The target was a ProQ/FinO domain protein from unclassified Zobellviridae.

Target sequence: MTLKGFRNYKRNIATLLSEFPMLLGTKDNPNVLSVGVLDDIKEHSAIPNYILKDVLNVWCSRIEYHRSMVSKGAFRWIDYSGVKPVLRVGKLPQSRKVWAWSQLGKRALNNPNVVVKYELYKLDNPLEQPRW

Starting minibinder: DYYFESNALKNFFKPILISFFDDLAEALKNGDKKKAQSILDEFFDEMNDEDDSYGEDLFDFFSEDQIKEAIKKLIENGGFGLREILFKLLN

The two are predicted to dock like this:
Amino acid sequence: MTLKGFRNYKRNIATLLSEFPMLLGTKDNPNVLSVGVLDDIKEHSAIPNYILKDVLNVWCSRIEYHRSMVSKGAFRWIDYSGVKPVLRVGKLPQSRKVWAWSQLGKRALNNPNVVVKYELYKLDNPLEQPRW
Amino acid sequence: DYYFESNALKNFFKPILISFFDDLAEALKNGDKKKAQSILDEFFDEMNDEDDSYGEDLFDFFSEDQIKEAIKKLIENGGFGLREILFKLLN
């Protein structure tokens, strides 16, 4: 059932947030993930790999995720190649921040509920405004 | 680099909305008011759960007011006209 799919998503993301809190952050303040992060964590999650990809795709398409791309300017992954896992941070390219601003602006133009979230974010983060 | 997606959330919620409206339309066509009310209650209880805010992600793409207006029209039509209602809602 499709509403059951929504409940399953909520359960799966709660599991991921518990498994990798420093990697993922929180629902309202997520961290930006490396493109390769799925390959890094797939052997270290209780979630089946095929579900994990779908859950991350949904998670990363949220407004809060795009906000984090702009405000944090960094992406994260976990390096399992050594004795202990190590959280890594890289600099998010400017082109990806610009893309994220574009997504925020487009969604705000198309949905009044999003406008309030977007304007409150701008007040809390007095960064240079997008030029769209 | 970084992991990102722009359409996955919208594509995740579209079939949820379609399934909800399909079930509601069938109940209305059958005159089953109790089932129609149960379908409505289950959907909005899940999407407006005060203990979690995941339902807000739906309303970021599909306005709650627009969803409620589509429901009102479907009820007024006795469950008919679903395709036209969904087309306007989902664009």

Every structure and outcome here was computed rather than measured, with edits judged by comparing predicted interfaces.

## Step 1: The N-terminal loop and helix 2

Y3A/E5Q/E42P/E56S was computed to be strongly unfavorable against the starting design, our first incumbent. No reliable complex emerged. The binder's Tyr3 had rested on target Val35 and Cys60, and its Glu42 had formed a salt bridge with target Arg7; the other edited glutamates had only grazed the target. Proline could have both removed that bridge and disturbed helix 2, but no edit was isolated.

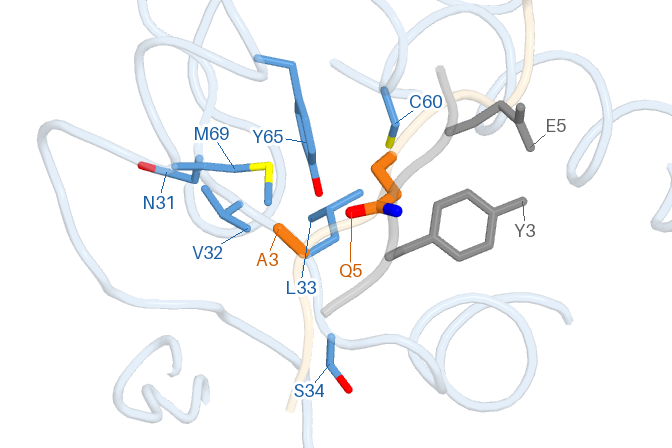
Y3A and E5Q laid onto the earlier pose near target Leu33, Ser34 and Cys60, with old side chains gray, new ones orange and target residues blue. Only one of the repeated predictions is pictured each time, with dashes for its possible hydrogen bonds; the text goes by what most predictions agree on, which may be fewer bonds.

## Step 2: Positions 1, 5, 9 and 46

D1E/E5W/L9F/E46I was also computed to be far less favorable, and the binder could not be placed with confidence. Its Glu46 had paired with target Arg7 and Lys10, which isoleucine cannot do. Its Leu9 had lain against target Ser61 and Arg62, where a ring might not have fitted. Either change could have contributed.

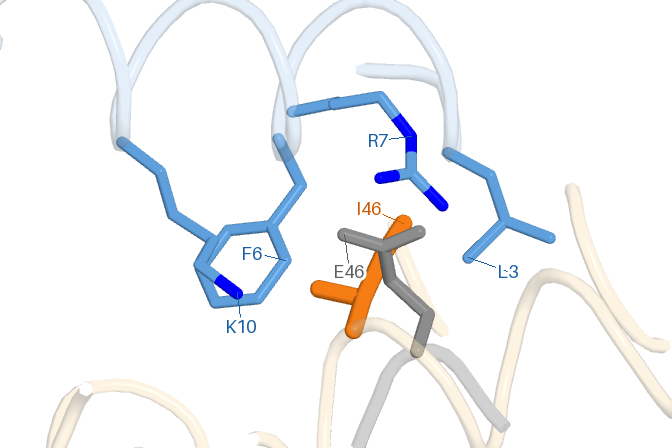
E46I beside target Leu3, Phe6, Arg7 and Lys10.

## Step 3: Positions 4, 16, 59 and 60

For F4K/I16P/F59L/D60N, the computed effect was sharply unfavorable, leaving the binding mode uncertain. The edits put a charge where binder Phe4 had met target Met69 and Trp99, and a proline into helix 1 where Ile16 had covered target Thr2 and Phe6. They also neutralized binder Asp60, the partner of target Lys117.

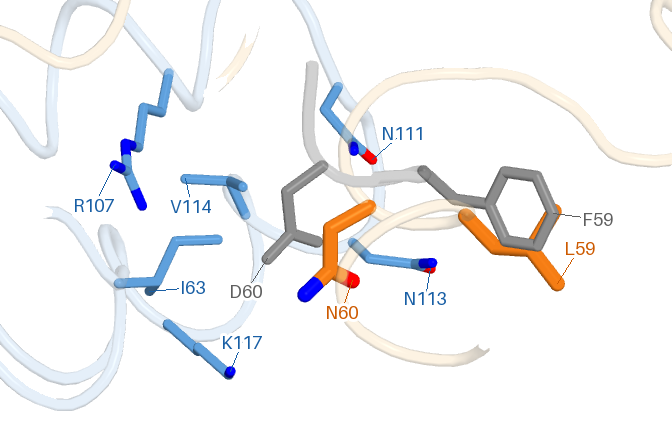
D60N and F59L near target Ile63, Asn111, Asn113, Val114 and Lys117.

## Step 4: Positions 4, 9, 43 and 62

F4K/L9M/F43S/F62M was computed to be highly unfavorable, again without a dependable pose. As in step 3, lysine replaced a binder ring that had lain on nonpolar target side chains. The binder's Phe43 and Phe62 had hardly reached the target, though they may have supported its own fold.

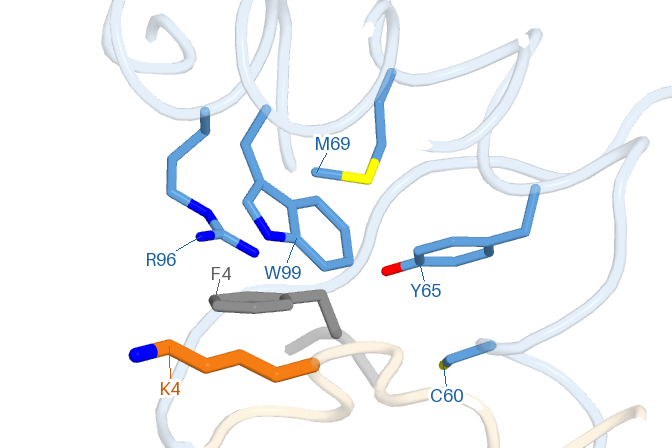
F4K among target Met69, Arg96 and Trp99.

## Step 5: Proline at position 3

Y3P alone was computed to be about neutral, so the incumbent stayed. Binder Pro3 only brushed target Val35 and Asn57, giving up the tyrosine's packing on Val35 and Cys60. However, the binder's Tyr2 picked up target Val37 and Leu56, suggesting that the loop could rearrange to compensate.

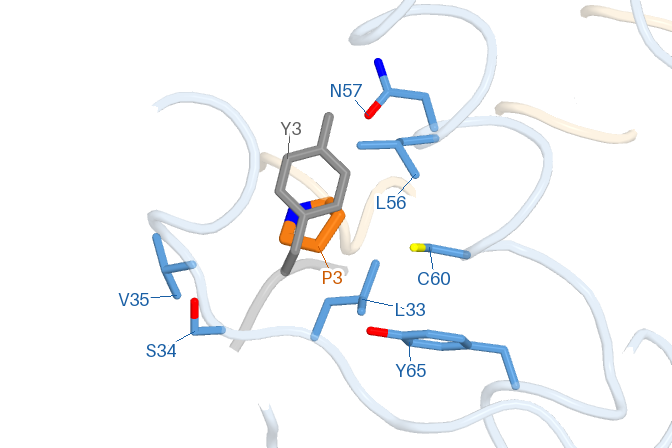
Y3P near target Val35, Leu56, Asn57 and Cys60.

## Step 6: Positions 1, 8, 12 and 54

The combination D1N/A8G/F12D/Y54F was computed to be very unfavorable and yielded no trustworthy complex. Binder Phe12 had sat against target Phe6, Tyr9 and Val58, a largely nonpolar patch poorly suited to aspartate. That was a plausible cause, although binder Tyr54 also lost its hydroxyl, and glycine could have loosened helix 1.

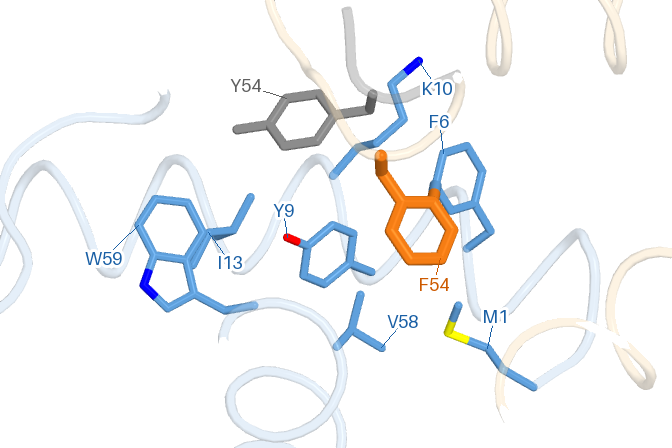
Y54F with target Phe6, Tyr9, Lys10 and Ile13.

## Step 7: Leucine at position 46

E46L was computed to be unfavorable. Binder Leu46 still lay against target Leu3, Phe6 and Arg7, and its backbone hydrogen-bonded to target Lys10, but the salt bridges to Arg7 and Lys10 were gone. The N-terminal loop also shifted. Nonpolar contact apparently could not replace an acid facing this basic stretch of helix.

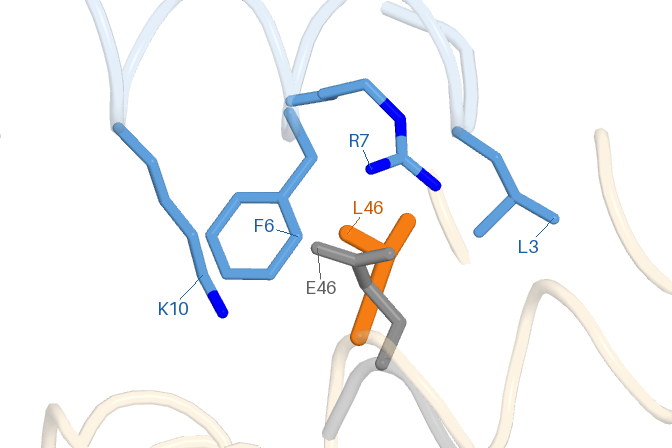
E46L facing target Leu3, Phe6, Arg7 and Lys10.

## Step 8: Tyrosine at position 59

F59Y was computed to be favorable and became the incumbent. The backbone of binder Phe59, in helix 3, had hydrogen-bonded to target Asn111 and Asn113, whereas Tyr59 made no lasting contact. A hydroxyl might suit an exposed position, but the contacts did not explain the gain.

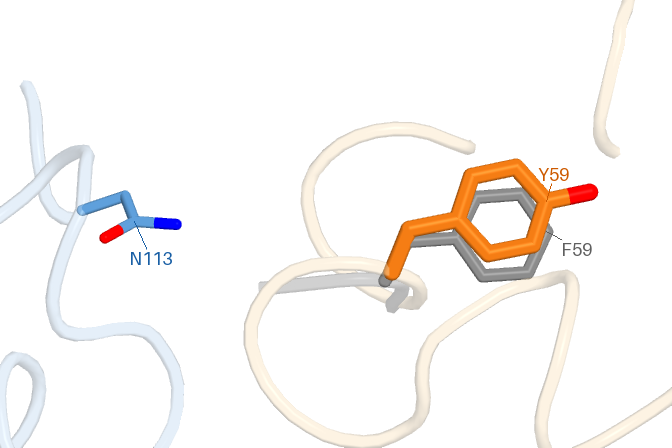
F59Y near target Asn113.

## Step 9: Positions 4, 6, 42 and 46

Against that incumbent, F4Q/S6K/E42Q/E46R was computed to be strongly unfavorable, with no credible placement. The binder lost both helix 2 acids that had engaged target Arg7, and its new Arg46 would have faced Arg7 and Lys10 with like charge. Repulsion was a reasonable suspect, though binder Phe4 also lost the ring that had met target Arg96 and Trp99.

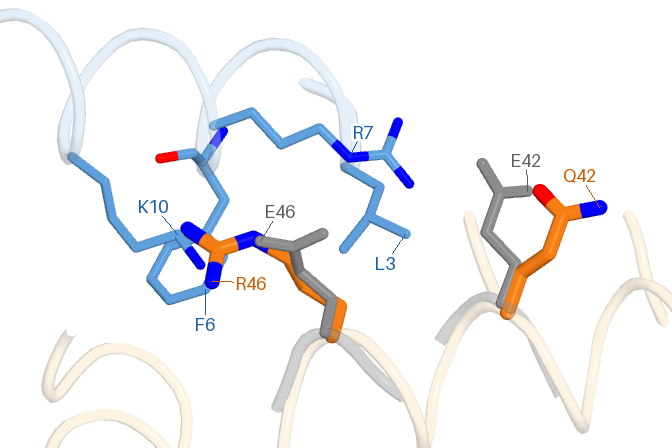
E46R and E42Q laid onto the earlier pose beside target Leu3, Phe6, Arg7 and Lys10.

## Step 10: Tryptophan at position 46

On its own, E46W was computed to be severely unfavorable, and the pose became unreliable. Like leucine, tryptophan could not form the binder's salt bridges with target Arg7 and Lys10. Its bulk may also have crowded target Leu3 and Phe6, which would account for the larger penalty.

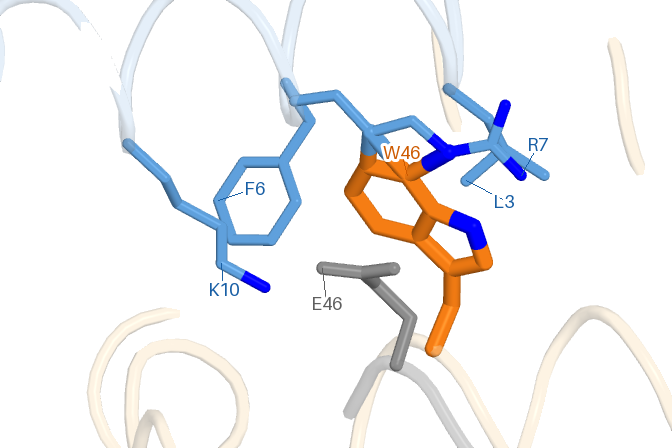
E46W against target Leu3, Phe6, Arg7 and Lys10.

## Step 11: Serine at position 1

D1S made essentially no computed difference and was not kept. Binder Asp1 had skimmed the target around Val35, and serine was similarly loose near Val35 and Arg96. Further along, binder Phe4 took over target Leu56 and Asn57 from Tyr3, apparently an even trade.

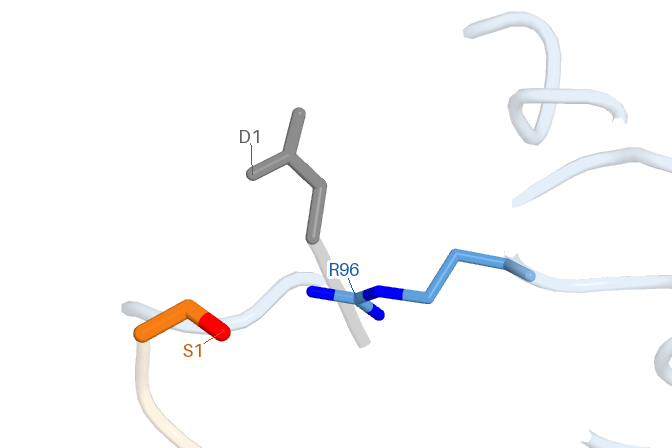
D1S near target Arg96, with the old binder laid onto the new pose.

## Step 12: Serine at position 9

The single edit L9S was computed to be strongly unfavorable. Binder Ser9 still hydrogen-bonded to target Ser61, but leucine's packing on Ser61 and Arg62 disappeared. Binder Glu56 also came near the like-charged target Glu64, and binder Tyr3 lost contacts. In this setting, a small polar residue seemed unable to hold the surrounding arrangement.

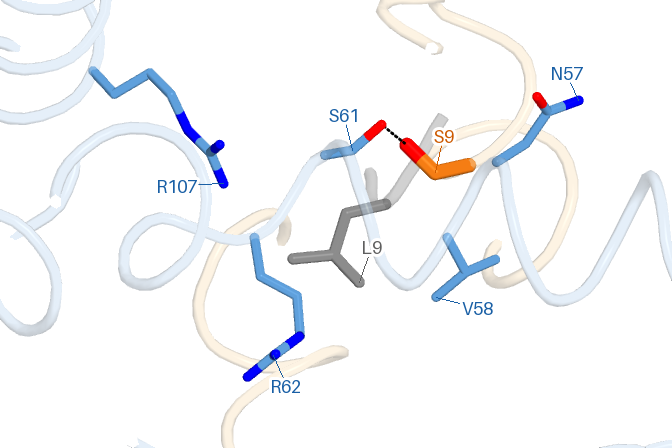
L9S near target Asn57, Val58, Ser61 and Arg62.

## Step 13: Tryptophan at position 54

Y54W was computed to be unfavorable. Binder Trp54 kept the tyrosine's contacts with target Phe6, Tyr9, Lys10, Ile13 and Lys27, and also reached Trp59. The contacts therefore gave no clear reason for the setback; the larger ring may simply have fitted less comfortably.

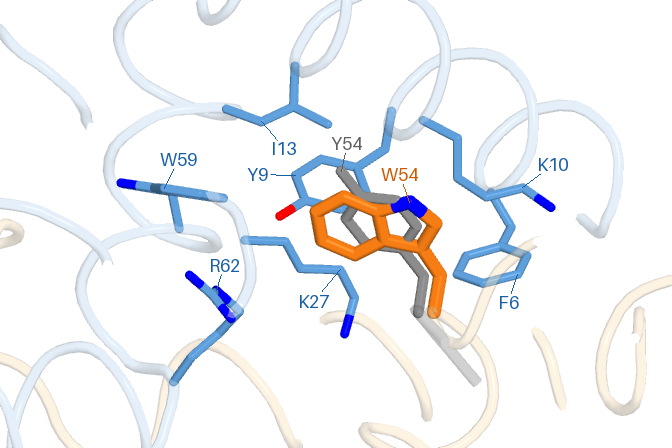
Y54W among target Phe6, Tyr9, Lys10, Ile13, Lys27 and Trp59.

## Step 14: Positions 1, 2, 4 and 15

D1S/Y2F/F4P/P15S was computed to be favorable, and all four edits were carried forward. Binder Tyr2 had lain by target Met69, Leu92 and Arg96. Phe2 instead settled against target Val37, Leu38, Leu56, Asn57 and Cys60, a mostly nonpolar site, and paired its backbone with that of Leu33.

Binder Pro4 rested on target Asn57, Cys60 and Ser61, while Ser1 hydrogen-bonded to target Arg96 and Ser15 retained contact with target Met1. The reseated loop plausibly drove the gain, but only D1S had been tried alone, with no effect.

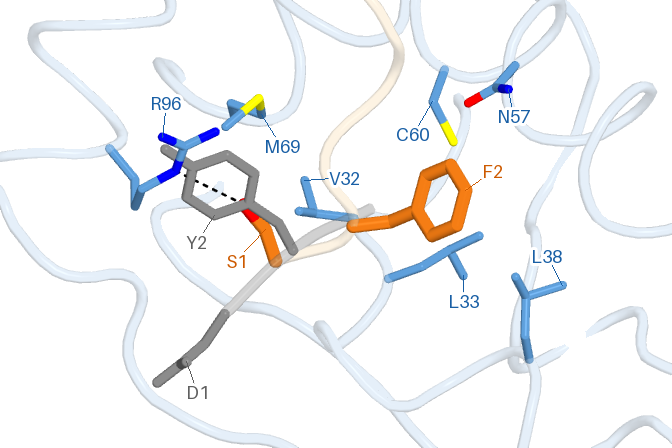
Y2F and D1S near target Leu33, Leu38, Asn57, Cys60 and Arg96.

## Step 15: Positions 3, 15, 52 and 54

Y3Q/S15F/D52E/Y54Q was computed to be far less favorable than the new incumbent. Binder Gln54 hydrogen-bonded to target Tyr9 but no longer covered Lys10, Ile13 or Trp59. Binder Glu52 lost the aspartate's salt bridge to target Lys10, and Gln3 left target Val35. These losses may have added up, while binder Phe15 found nothing beyond target Met1.

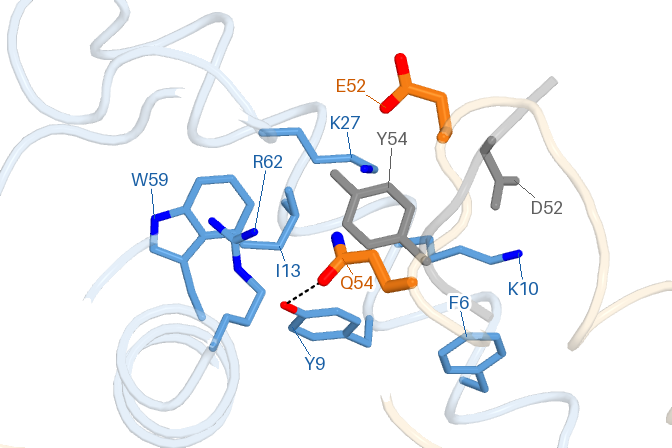
Y54Q and D52E with target Tyr9, Lys10, Ile13, Lys27 and Trp59.

## Step 16: Positions 4, 16, 53 and 59

With P4H/I16Y/S53Y/Y59T, the computed result was heavily unfavorable and no convincing complex formed. Larger rings replaced binder Pro4 by target Cys60, binder Ile16 against target Met1 and Phe6, and binder Ser53, which had hydrogen-bonded to target Lys27. Crowding was possible at any of these sites.

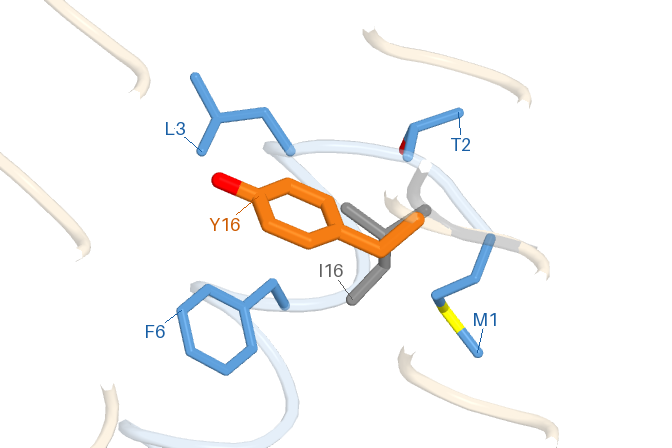
I16Y beside target Met1, Thr2, Leu3 and Phe6.

## Step 17: Positions 5, 6, 9 and 61

E5N/S6P/L9G/F61Y was computed to be favorable and replaced the incumbent. The backbone of binder Asn5 hydrogen-bonded to target Asn57, and binder Pro6 reached target Trp99. Binder Tyr61 stayed on target Arg107, while its new hydroxyl bonded to the backbone and side chain of target Ser61. Binder Asp57 gained a salt bridge to target Lys27.

Binder Gly9 gave up leucine's packing but kept the backbone bond to target Ser61. Since serine alone had fared badly there, shrinking this residue may have been tolerable only with Tyr61 engaging the same site. That pairing was not tested separately.

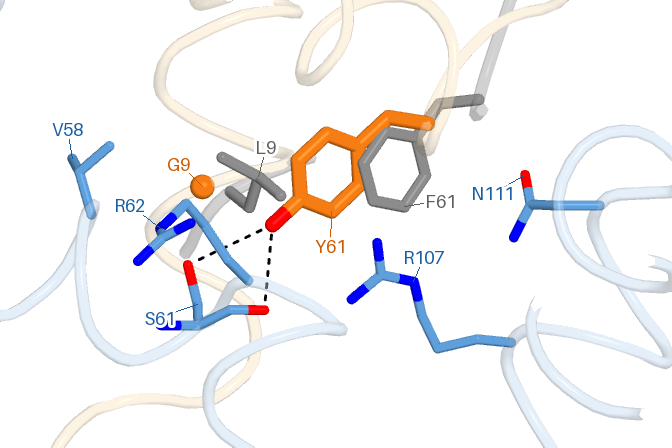
F61Y and L9G around target Ser61, Arg62 and Arg107.

## Step 18: Positions 1, 43, 59 and 63

S1M/F43H/Y59S/S63N was computed to be unfavorable. Binder Met1 gained packing on target Ser34 and Val35 and a backbone bond with Val35, and the backbone of binder Ser59 bonded to target Asn111. His43 and Asn63 of the binder remained peripheral. These contacts left the decline unexplained, though replacing aromatics at 43 and 59 could have affected the binder's fold.

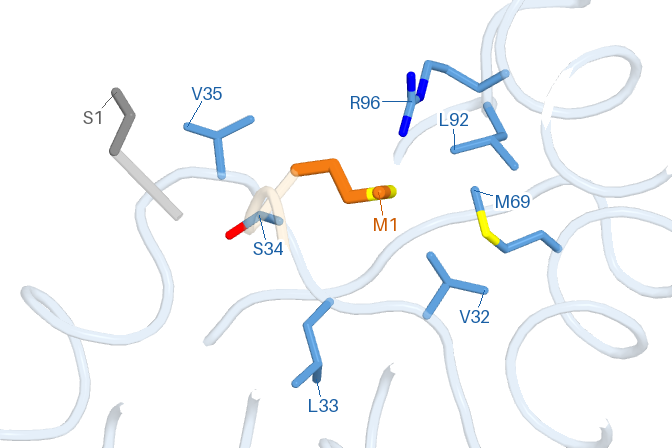
S1M near target Ser34 and Val35, with the old binder laid onto the new pose.

## Step 19: Asparagine at position 1

S1N was computed to be roughly neutral, leaving the incumbent in place. Binder Asn1 leaned more firmly on target Val35, while binder Phe2 lost touch with target Lys53. As in step 11, the terminal side chain seemed to matter little.

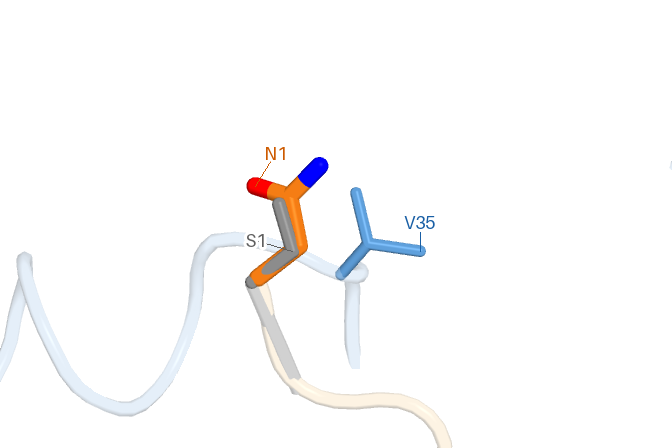
S1N next to target Val35.

## What the predictions favored

The best design came from step 17. It carried D1S/Y2F/F4P/E5N/S6P/L9G/P15S/F59Y/F61Y, had a confidently predicted interface, and was computed to be far more favorable than the start.

Final sequence: SFYPNPNAGKNFFKSILISFFDDLAEALKNGDKKKAQSILDEFFDEMNDEDDSYGEDLYDYFSEDQIKEAIKKLIENGGFGLREILFKLLN

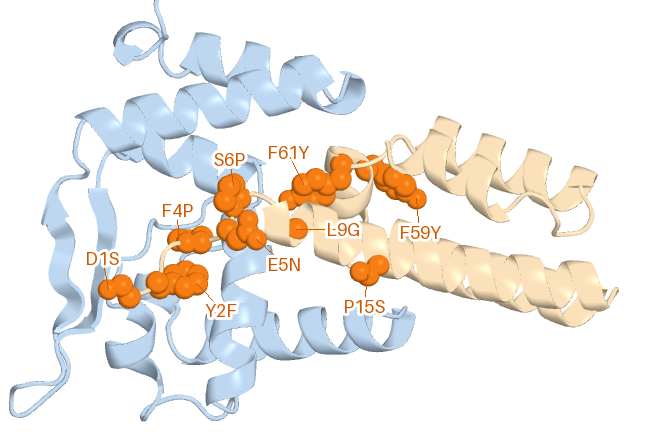
The final complex, with the target pale blue, the binder pale orange and side chains that differ from the start as orange spheres.

The predictions favored acids facing the target's Arg7 and Lys10. The evidence was clearest for binder Glu46, supported by Glu42 and Asp52. Binder Asp57 and Asp60 likewise met target Lys27 and Lys117. Around target Phe6, the favored design placed nonpolar Phe12, Phe13, Ile16 and Met47, with tyrosine preferred over tryptophan at 54.

In the binder's N-terminal loop, the favored arrangement seated Phe2 against target Val37, Leu38 and Leu56, with Pro4 on target Cys60 and Pro6 on target Trp99. Binder Gly9 and Tyr61 shared target Ser61. These features arrived in groups, so their individual worth remained uncertain. Tyr59 helped without an evident contact, while positions 1 and 3 tolerated some change.

The predictions argued against trading binder Glu46 for a nonpolar residue, enlarging Tyr54, or simply swapping Leu9 for serine. More tentatively, they discouraged positive charge opposite target Arg7, charged residues on nonpolar patches, and new prolines within the binder's helices.